A lone leucine sits among the threonines and other polar side chains that line this site on Exosporium protein D from Bacillus. The surface is built from strands and adjoining loops, and the binder is a nanobody of 114 residues. Structures and outcomes here are all computed, so read every effect on binding as a prediction.

Target sequence: MSVFLETTAPQTVFEDFTNNHNKTLIQLFVVGMSAPVQVTILTRRSSVPITTTLQPVQTKIFQVEDFQSLTLTKQEGSTSVVSLFVQKTFCIYCNDNNDSCDEYYHECN

Starting nanobody: DVQLQESGGGLVQAGGSLRLSCAASGSVSNFVFMGWWRQAPGKEREFVARILNTGGTYLADSVKGRFTISIDSAENTLALQMNRLKPEDTAVYYCFAYYLSDYWGQGTQVTVSS

Folding the sequences together gives this model.
């Protein structure tokens, strides 16, 4: 998925609404000729954001728990193009009685 | 440069309510998120609540169900509604905003008497 950032306004490009425990893999690549992009990742595990700045032709991969949001903020310059891959993993527990499957907080290996 | 100014602090009896406000020099929608931190005498500054520019919120466990964070776009302010206040909520409350870097207000005193 490609995200086009034309202004320096912050753009939240992915947000979790489930509030469930999750493991989230995020891969970002800034296309050449782009202005640098600041990455801000918020989690429900810490009050402190994960922040970094990506330069053109730079790839970064993040693995986080309890992901809340991914925001991209272009720095001054040309339009930035960011290639985005996100994979979320949930642990789901279903009881043995086949009554229902609940989205359930569970540790995964 | 960004300037944040808190208001609405004061003295209140336990069980009471206060509403804090934070005015920003620029549009509140220009931040990634805004929030509130507090510091009691002799303690480290602790997180209270944050709100994303998309409306998503996150509150500390100690204030969930009692405090509500919101943005008033018409007034260009961040607000913290504090209900069922306890003496342990006594602190200086700081407005906080994030855009490329951290911005902090000067703080407003909240005192909850028993």

Numbering runs sequentially along each chain, with no antibody scheme. The nanobody's F33 in CDR1 and R50 and L52 in CDR2 gather around that leucine, the target's L42, while CDR3 lies over the target's Q38 and T73. The starting design serves as the current lead until a variant beats it.

Here's what F33V/T57Q does to predicted affinity: it lowers it sharply. The binder's F33 rests against the target's L42 and P49, while T57 in CDR2 only grazes the target's Q68. Valine may be too short to replace the ring, but the variant has no reliable placement and the swaps cannot be separated.

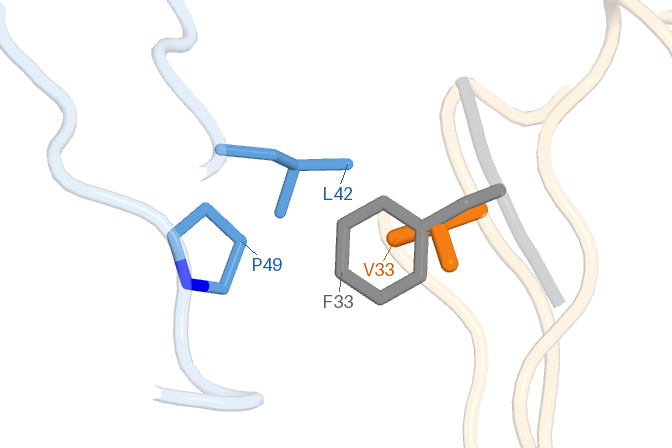
F33V beside the target's L42 and P49, with the old side chain gray, the new one orange and target residues blue. The close-ups each come from a single predicted structure, whose polar contacts are dashed; the text follows the consensus of the predictions, so the two can differ.

If L52K/L100Q is applied, predicted binding drops steeply. The binder's L52 sits against the target's L42, Q68 and S69. In CDR3, L100 contacts the target's Q38 and T73 and hydrogen-bonds to Q38 through its backbone. Both replacements are longer and more flexible, and no dependable complex emerges to show which is at fault.

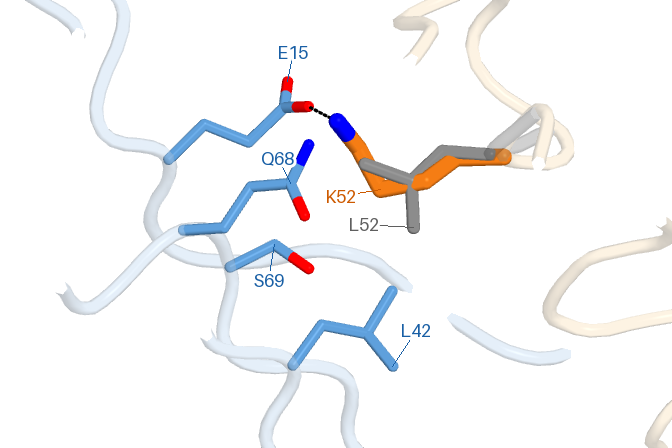
L52K with the target's E15, L42, Q68 and S69.

Computed affinity after G56R/Y58F stands about level with that of the current lead, which stays. In CDR2, glycine hardly reaches the target, whereas arginine bonds to the target's D16 backbone and leans on F17. Phenylalanine keeps the tyrosine's contact with the target's R44 but loses its bond to that backbone. The binder's N53 also gains a bond to the target's T12, so gains and losses may cancel.

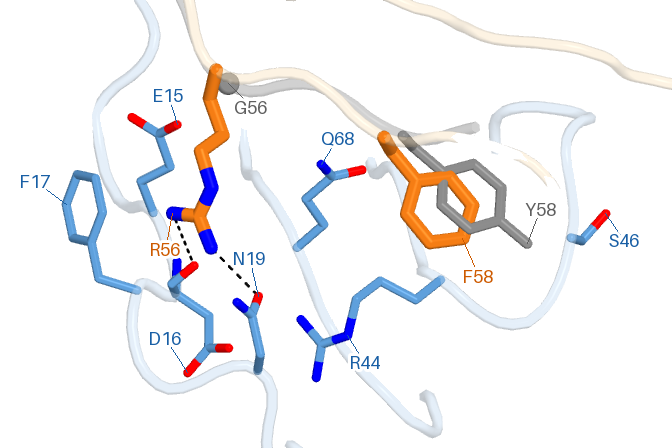
G56R/Y58F with the target's E15, D16, F17, R44 and Q68.

R50S/Y58L greatly weakens predicted binding. The binder's R50 lies along the target's L42 and hydrogen-bonds to Q68 and the backbones of T43 and S46, a span serine cannot cover. Leucine also removes the binder's hydroxyl beside the target's R44. The resulting arrangement is uncertain.

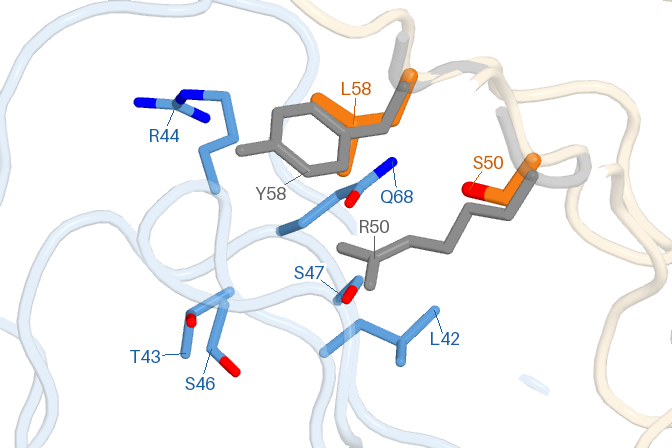
R50S/Y58L with the target's L42, T43, R44, S46 and Q68.

With V32L/G56L, binding is expected to fall a long way. The binder's V32 in CDR1 fits among the target's P10, T40 and T71, where leucine may be too bulky. Losing the binder's G56 could also strain CDR2, though arginine there appears tolerated. No trustworthy complex settles the question.

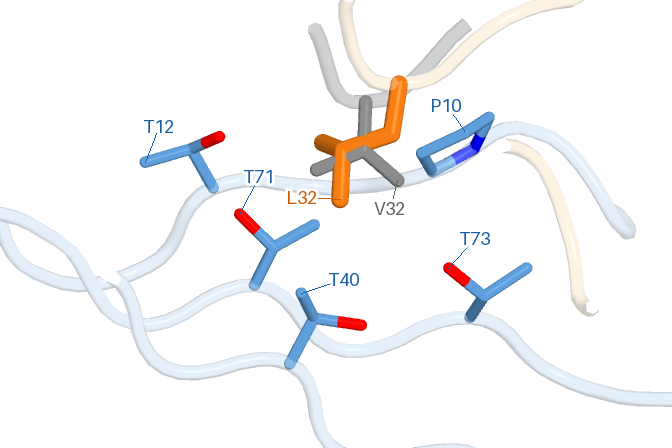
V32L with the target's P10, T40 and T71.

Modelled affinity after F31Y/R50G stands below that of the current lead. The binder's F31 in CDR1 only brushes the target's P10, while glycine at 50 removes the whole side chain that bonds to the target's T43, S46 and Q68. That seems the likelier cost, although the variant cannot be placed with confidence.

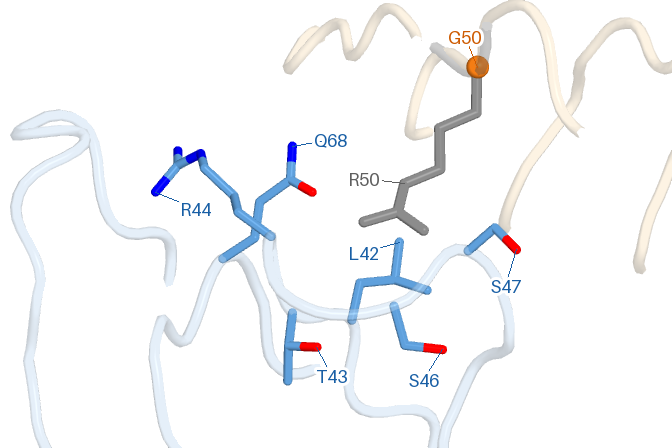
R50G laid onto the earlier design's pose, near the target's L42, T43, S46 and Q68.

L52Q/L100S lowers predicted affinity. Polar side chains replace the binder's leucines, one against the target's L42, Q68 and S69, the other against Q38 and T73. Whether they find new partners is unclear, since the docking is unreliable.

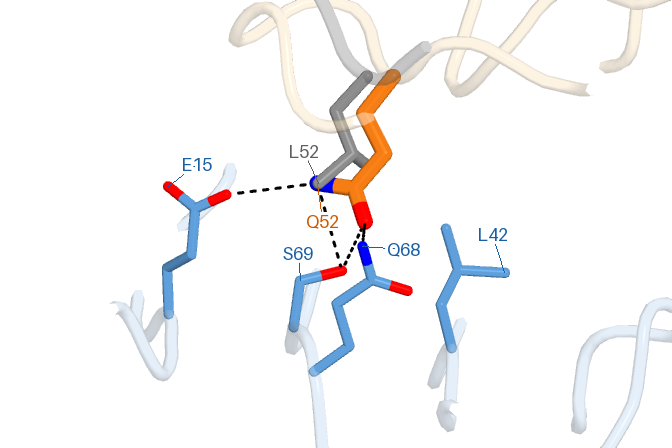
L52Q with the target's E15, L42, Q68 and S69.

If R50Y/L100I is applied, computed binding goes far down. Tyrosine has bulk but cannot donate hydrogen bonds to the target's T43, S46 and Q68 as arginine does. Isoleucine adds a branch near the binder backbone that meets the target's Q38. Both explanations are tentative without a credible complex.

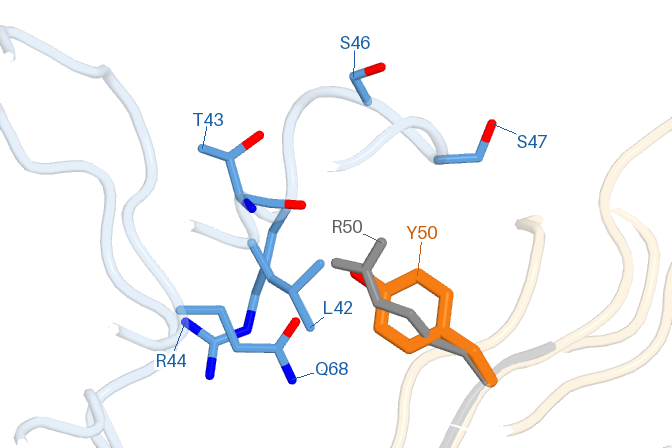
R50Y laid onto the earlier design's pose, near the target's L42, T43, S46 and Q68.

Predicted affinity after Y98S/Y99L falls short of the current lead's. In CDR3, Y98 bonds to the target's Q38 and covers T40 and T51, while Y99 bonds to the target's T8 backbone and lies against P10 and T73. Removing both rings plausibly costs broad contact, but the new geometry is unresolved.

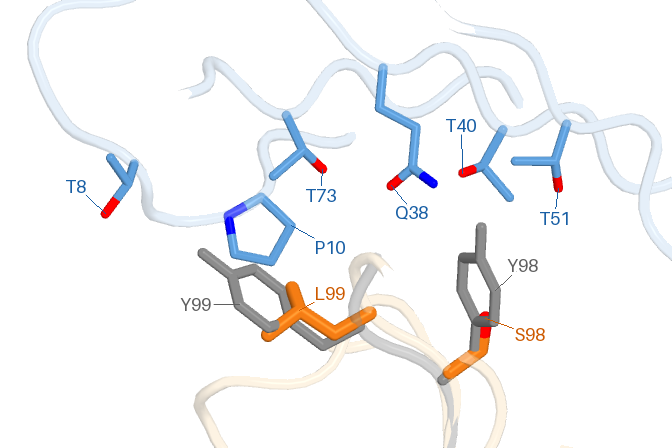
Y98S/Y99L with the target's T8, P10, Q38, T40, T51 and T73.

Y58R/Y99Q reduces expected affinity. Arginine brings a positive charge beside the target's R44, and glutamine gives up the ring against the target's P10 and T73. Either could hurt, and the modelled placement is too doubtful to say which.

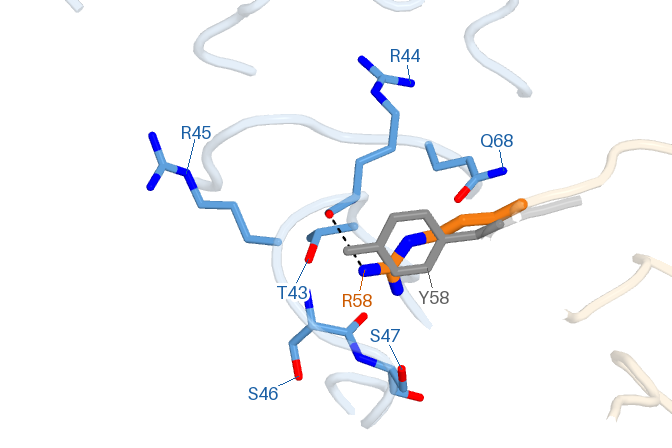
Y58R with the target's T43, R44, S46 and Q68.

With L52N/Y98F, predicted binding rises greatly, and this variant becomes the current lead. Asparagine trades leucine's nonpolar contacts for hydrogen bonds to the target's E15 and S69, and the binder's N53 now bonds to the target's T12 and P10 backbone. Phenylalanine loses the bond to the target's Q38 but sits against Q38, T40 and T51. A short amide may seat CDR2 better than the longer glutamine or lysine, though no swap is tested alone.

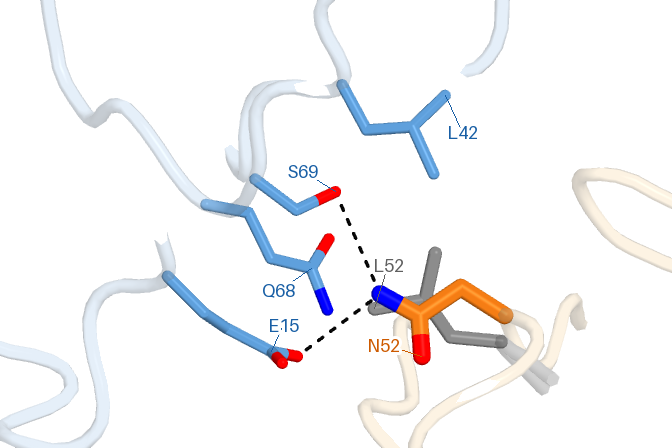
L52N with the target's E15, L42, Q68 and S69.

Computed affinity after F31W/N52Y stands far below that of the current lead. Tyrosine replaces the compact amide bonded to the target's E15 and S69, and tryptophan enlarges a binder residue that scarcely meets the target's P10. Crowding is plausible, but no convincing complex confirms it.

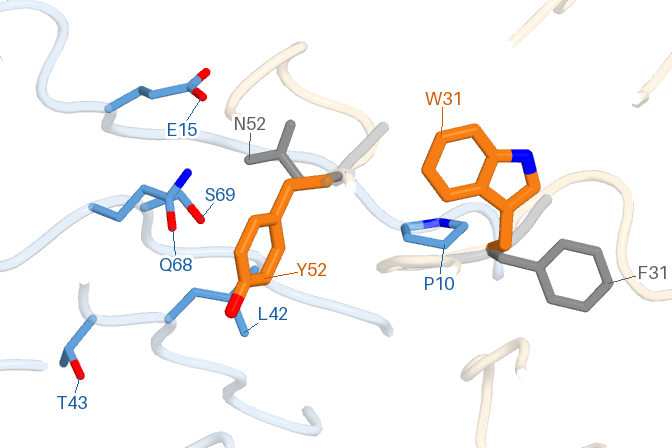
F31W/N52Y laid onto the earlier design's pose, near the target's P10, E15 and S69.

Y58L/L100G raises predicted affinity and is carried forward. In the current lead, Y58 touches the target's R44 and S46, and leucine retains only R44. Glycine gives up the backbone bond and most contact with the target's Q38, which the binder's F98 also leaves. These losses do not explain the gain. The result does suggest that R50S drives the earlier drop with R50S/Y58L.

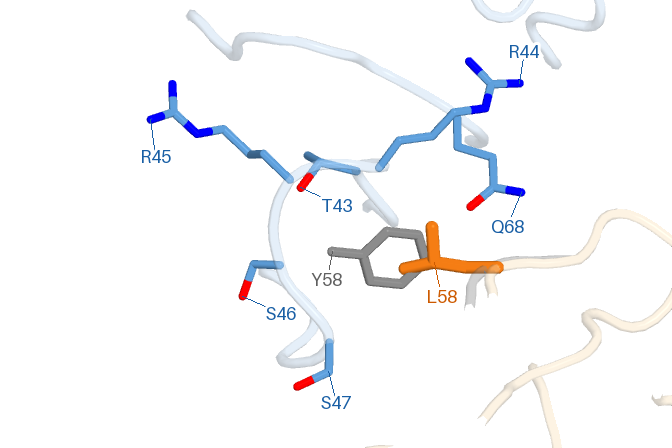
Y58L with the target's R44, S46 and Q68.

If G100Y/D102S is applied, modelled binding goes up, making this the current lead. Tyrosine restores the backbone bond to the target's Q38, lies against T73 and Q75, and bonds to the K74 backbone. The binder's Y99 gains its own backbone bond to the target's Q38. Binder position 102 has no lasting target contact before or after, so tyrosine is the likelier contributor, though removing a charge could also matter.

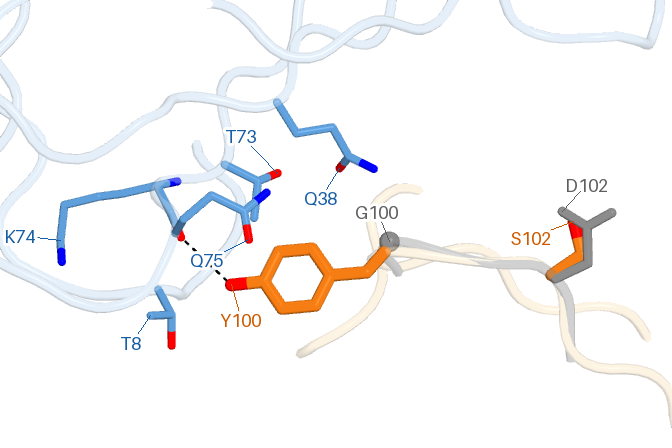
G100Y/D102S with the target's Q38, T73, K74 and Q75.

Predicted affinity after N53R/Y99S stands far below that of the current lead. Arginine loses asparagine's bonds to the target's P10 and T12 and finds no stable partner. Serine keeps the backbone bond to the target's Q38 but abandons T8, P10 and T73. The binder's N52 also loses the target's S69, and its W37 loses S47, suggesting a wider loosening.

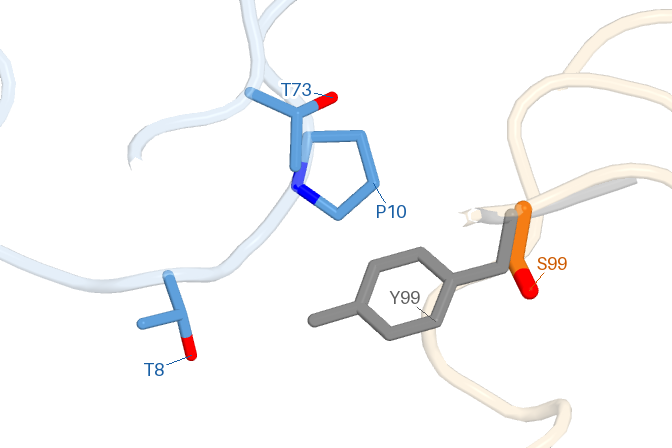
Y99S with the target's T8, P10 and T73.

F31Y/R50E sharply lowers computed affinity. Tyrosine adds a hydroxyl at the fringe near the target's P10. Glutamate replaces a hydrogen-bond donor with an acceptor, probably a poor match for the target's T43 and S46 backbone oxygens. The variant's position on the target remains uncertain.

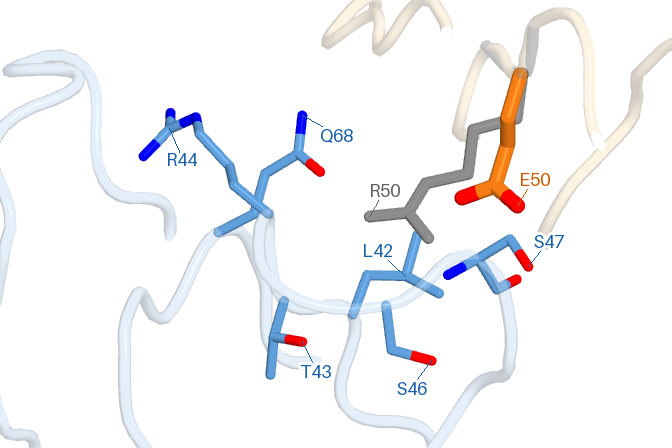
R50E laid onto the earlier design's pose, near the target's L42, T43, S46 and Q68.

With R50H/N53T, binding is predicted to drop steeply. Histidine lacks arginine's reach toward the target's T43, S46 and Q68, and threonine lacks the amide that bonds to the target's P10 and T12. With no secure placement, the loss cannot be divided between them.

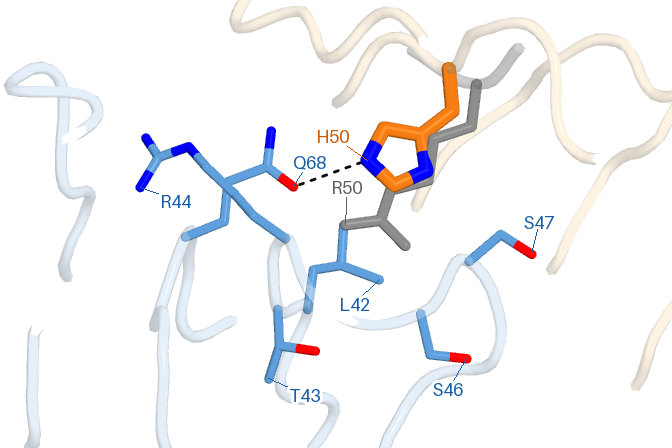
R50H with the target's L42, T43, S46 and Q68.

The best design overall carries L52N/Y58L/Y98F/L100Y/D102S relative to the start. Its predicted binding is far stronger, and its interface is modelled with confidence.

Final nanobody: DVQLQESGGGLVQAGGSLRLSCAASGSVSNFVFMGWWRQAPGKEREFVARINNTGGTLLADSVKGRFTISIDSAENTLALQMNRLKPEDTAVYYCFAFYYSSYWGQGTQVTVSS

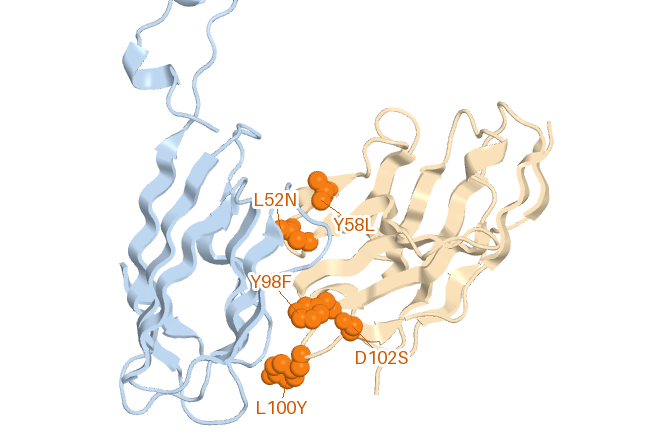
The final complex, with the target pale blue, the binder pale orange and side chains that differ from the start as orange spheres.

The predictions favor a binder that keeps R50 stretched along the target's L42 and bonded to T43, S46 and Q68. Every variant replacing it fares worse, although each carries a second swap. They also favor short amides at binder positions 52 and 53, facing the target's E15 and S69 and its P10 and T12, with the binder's T54 adding a bond to E15.

In CDR3, the predictions favor rings: the binder's F98 over the target's T40 and T51, Y99 against P10 and T73, and Y100 reaching K74 and Q75, with backbone bonds to the target's Q38. The binder's compact V32 and aromatic F33 are worth keeping, as are framework W37 and F47 against the target's S47. Position 58 accepts leucine and apparently phenylalanine. On this paired evidence, avoid long or bulky side chains at binder positions 52 and 53, positive charge beside the target's R44, and loss of the rings at binder positions 98 and 99.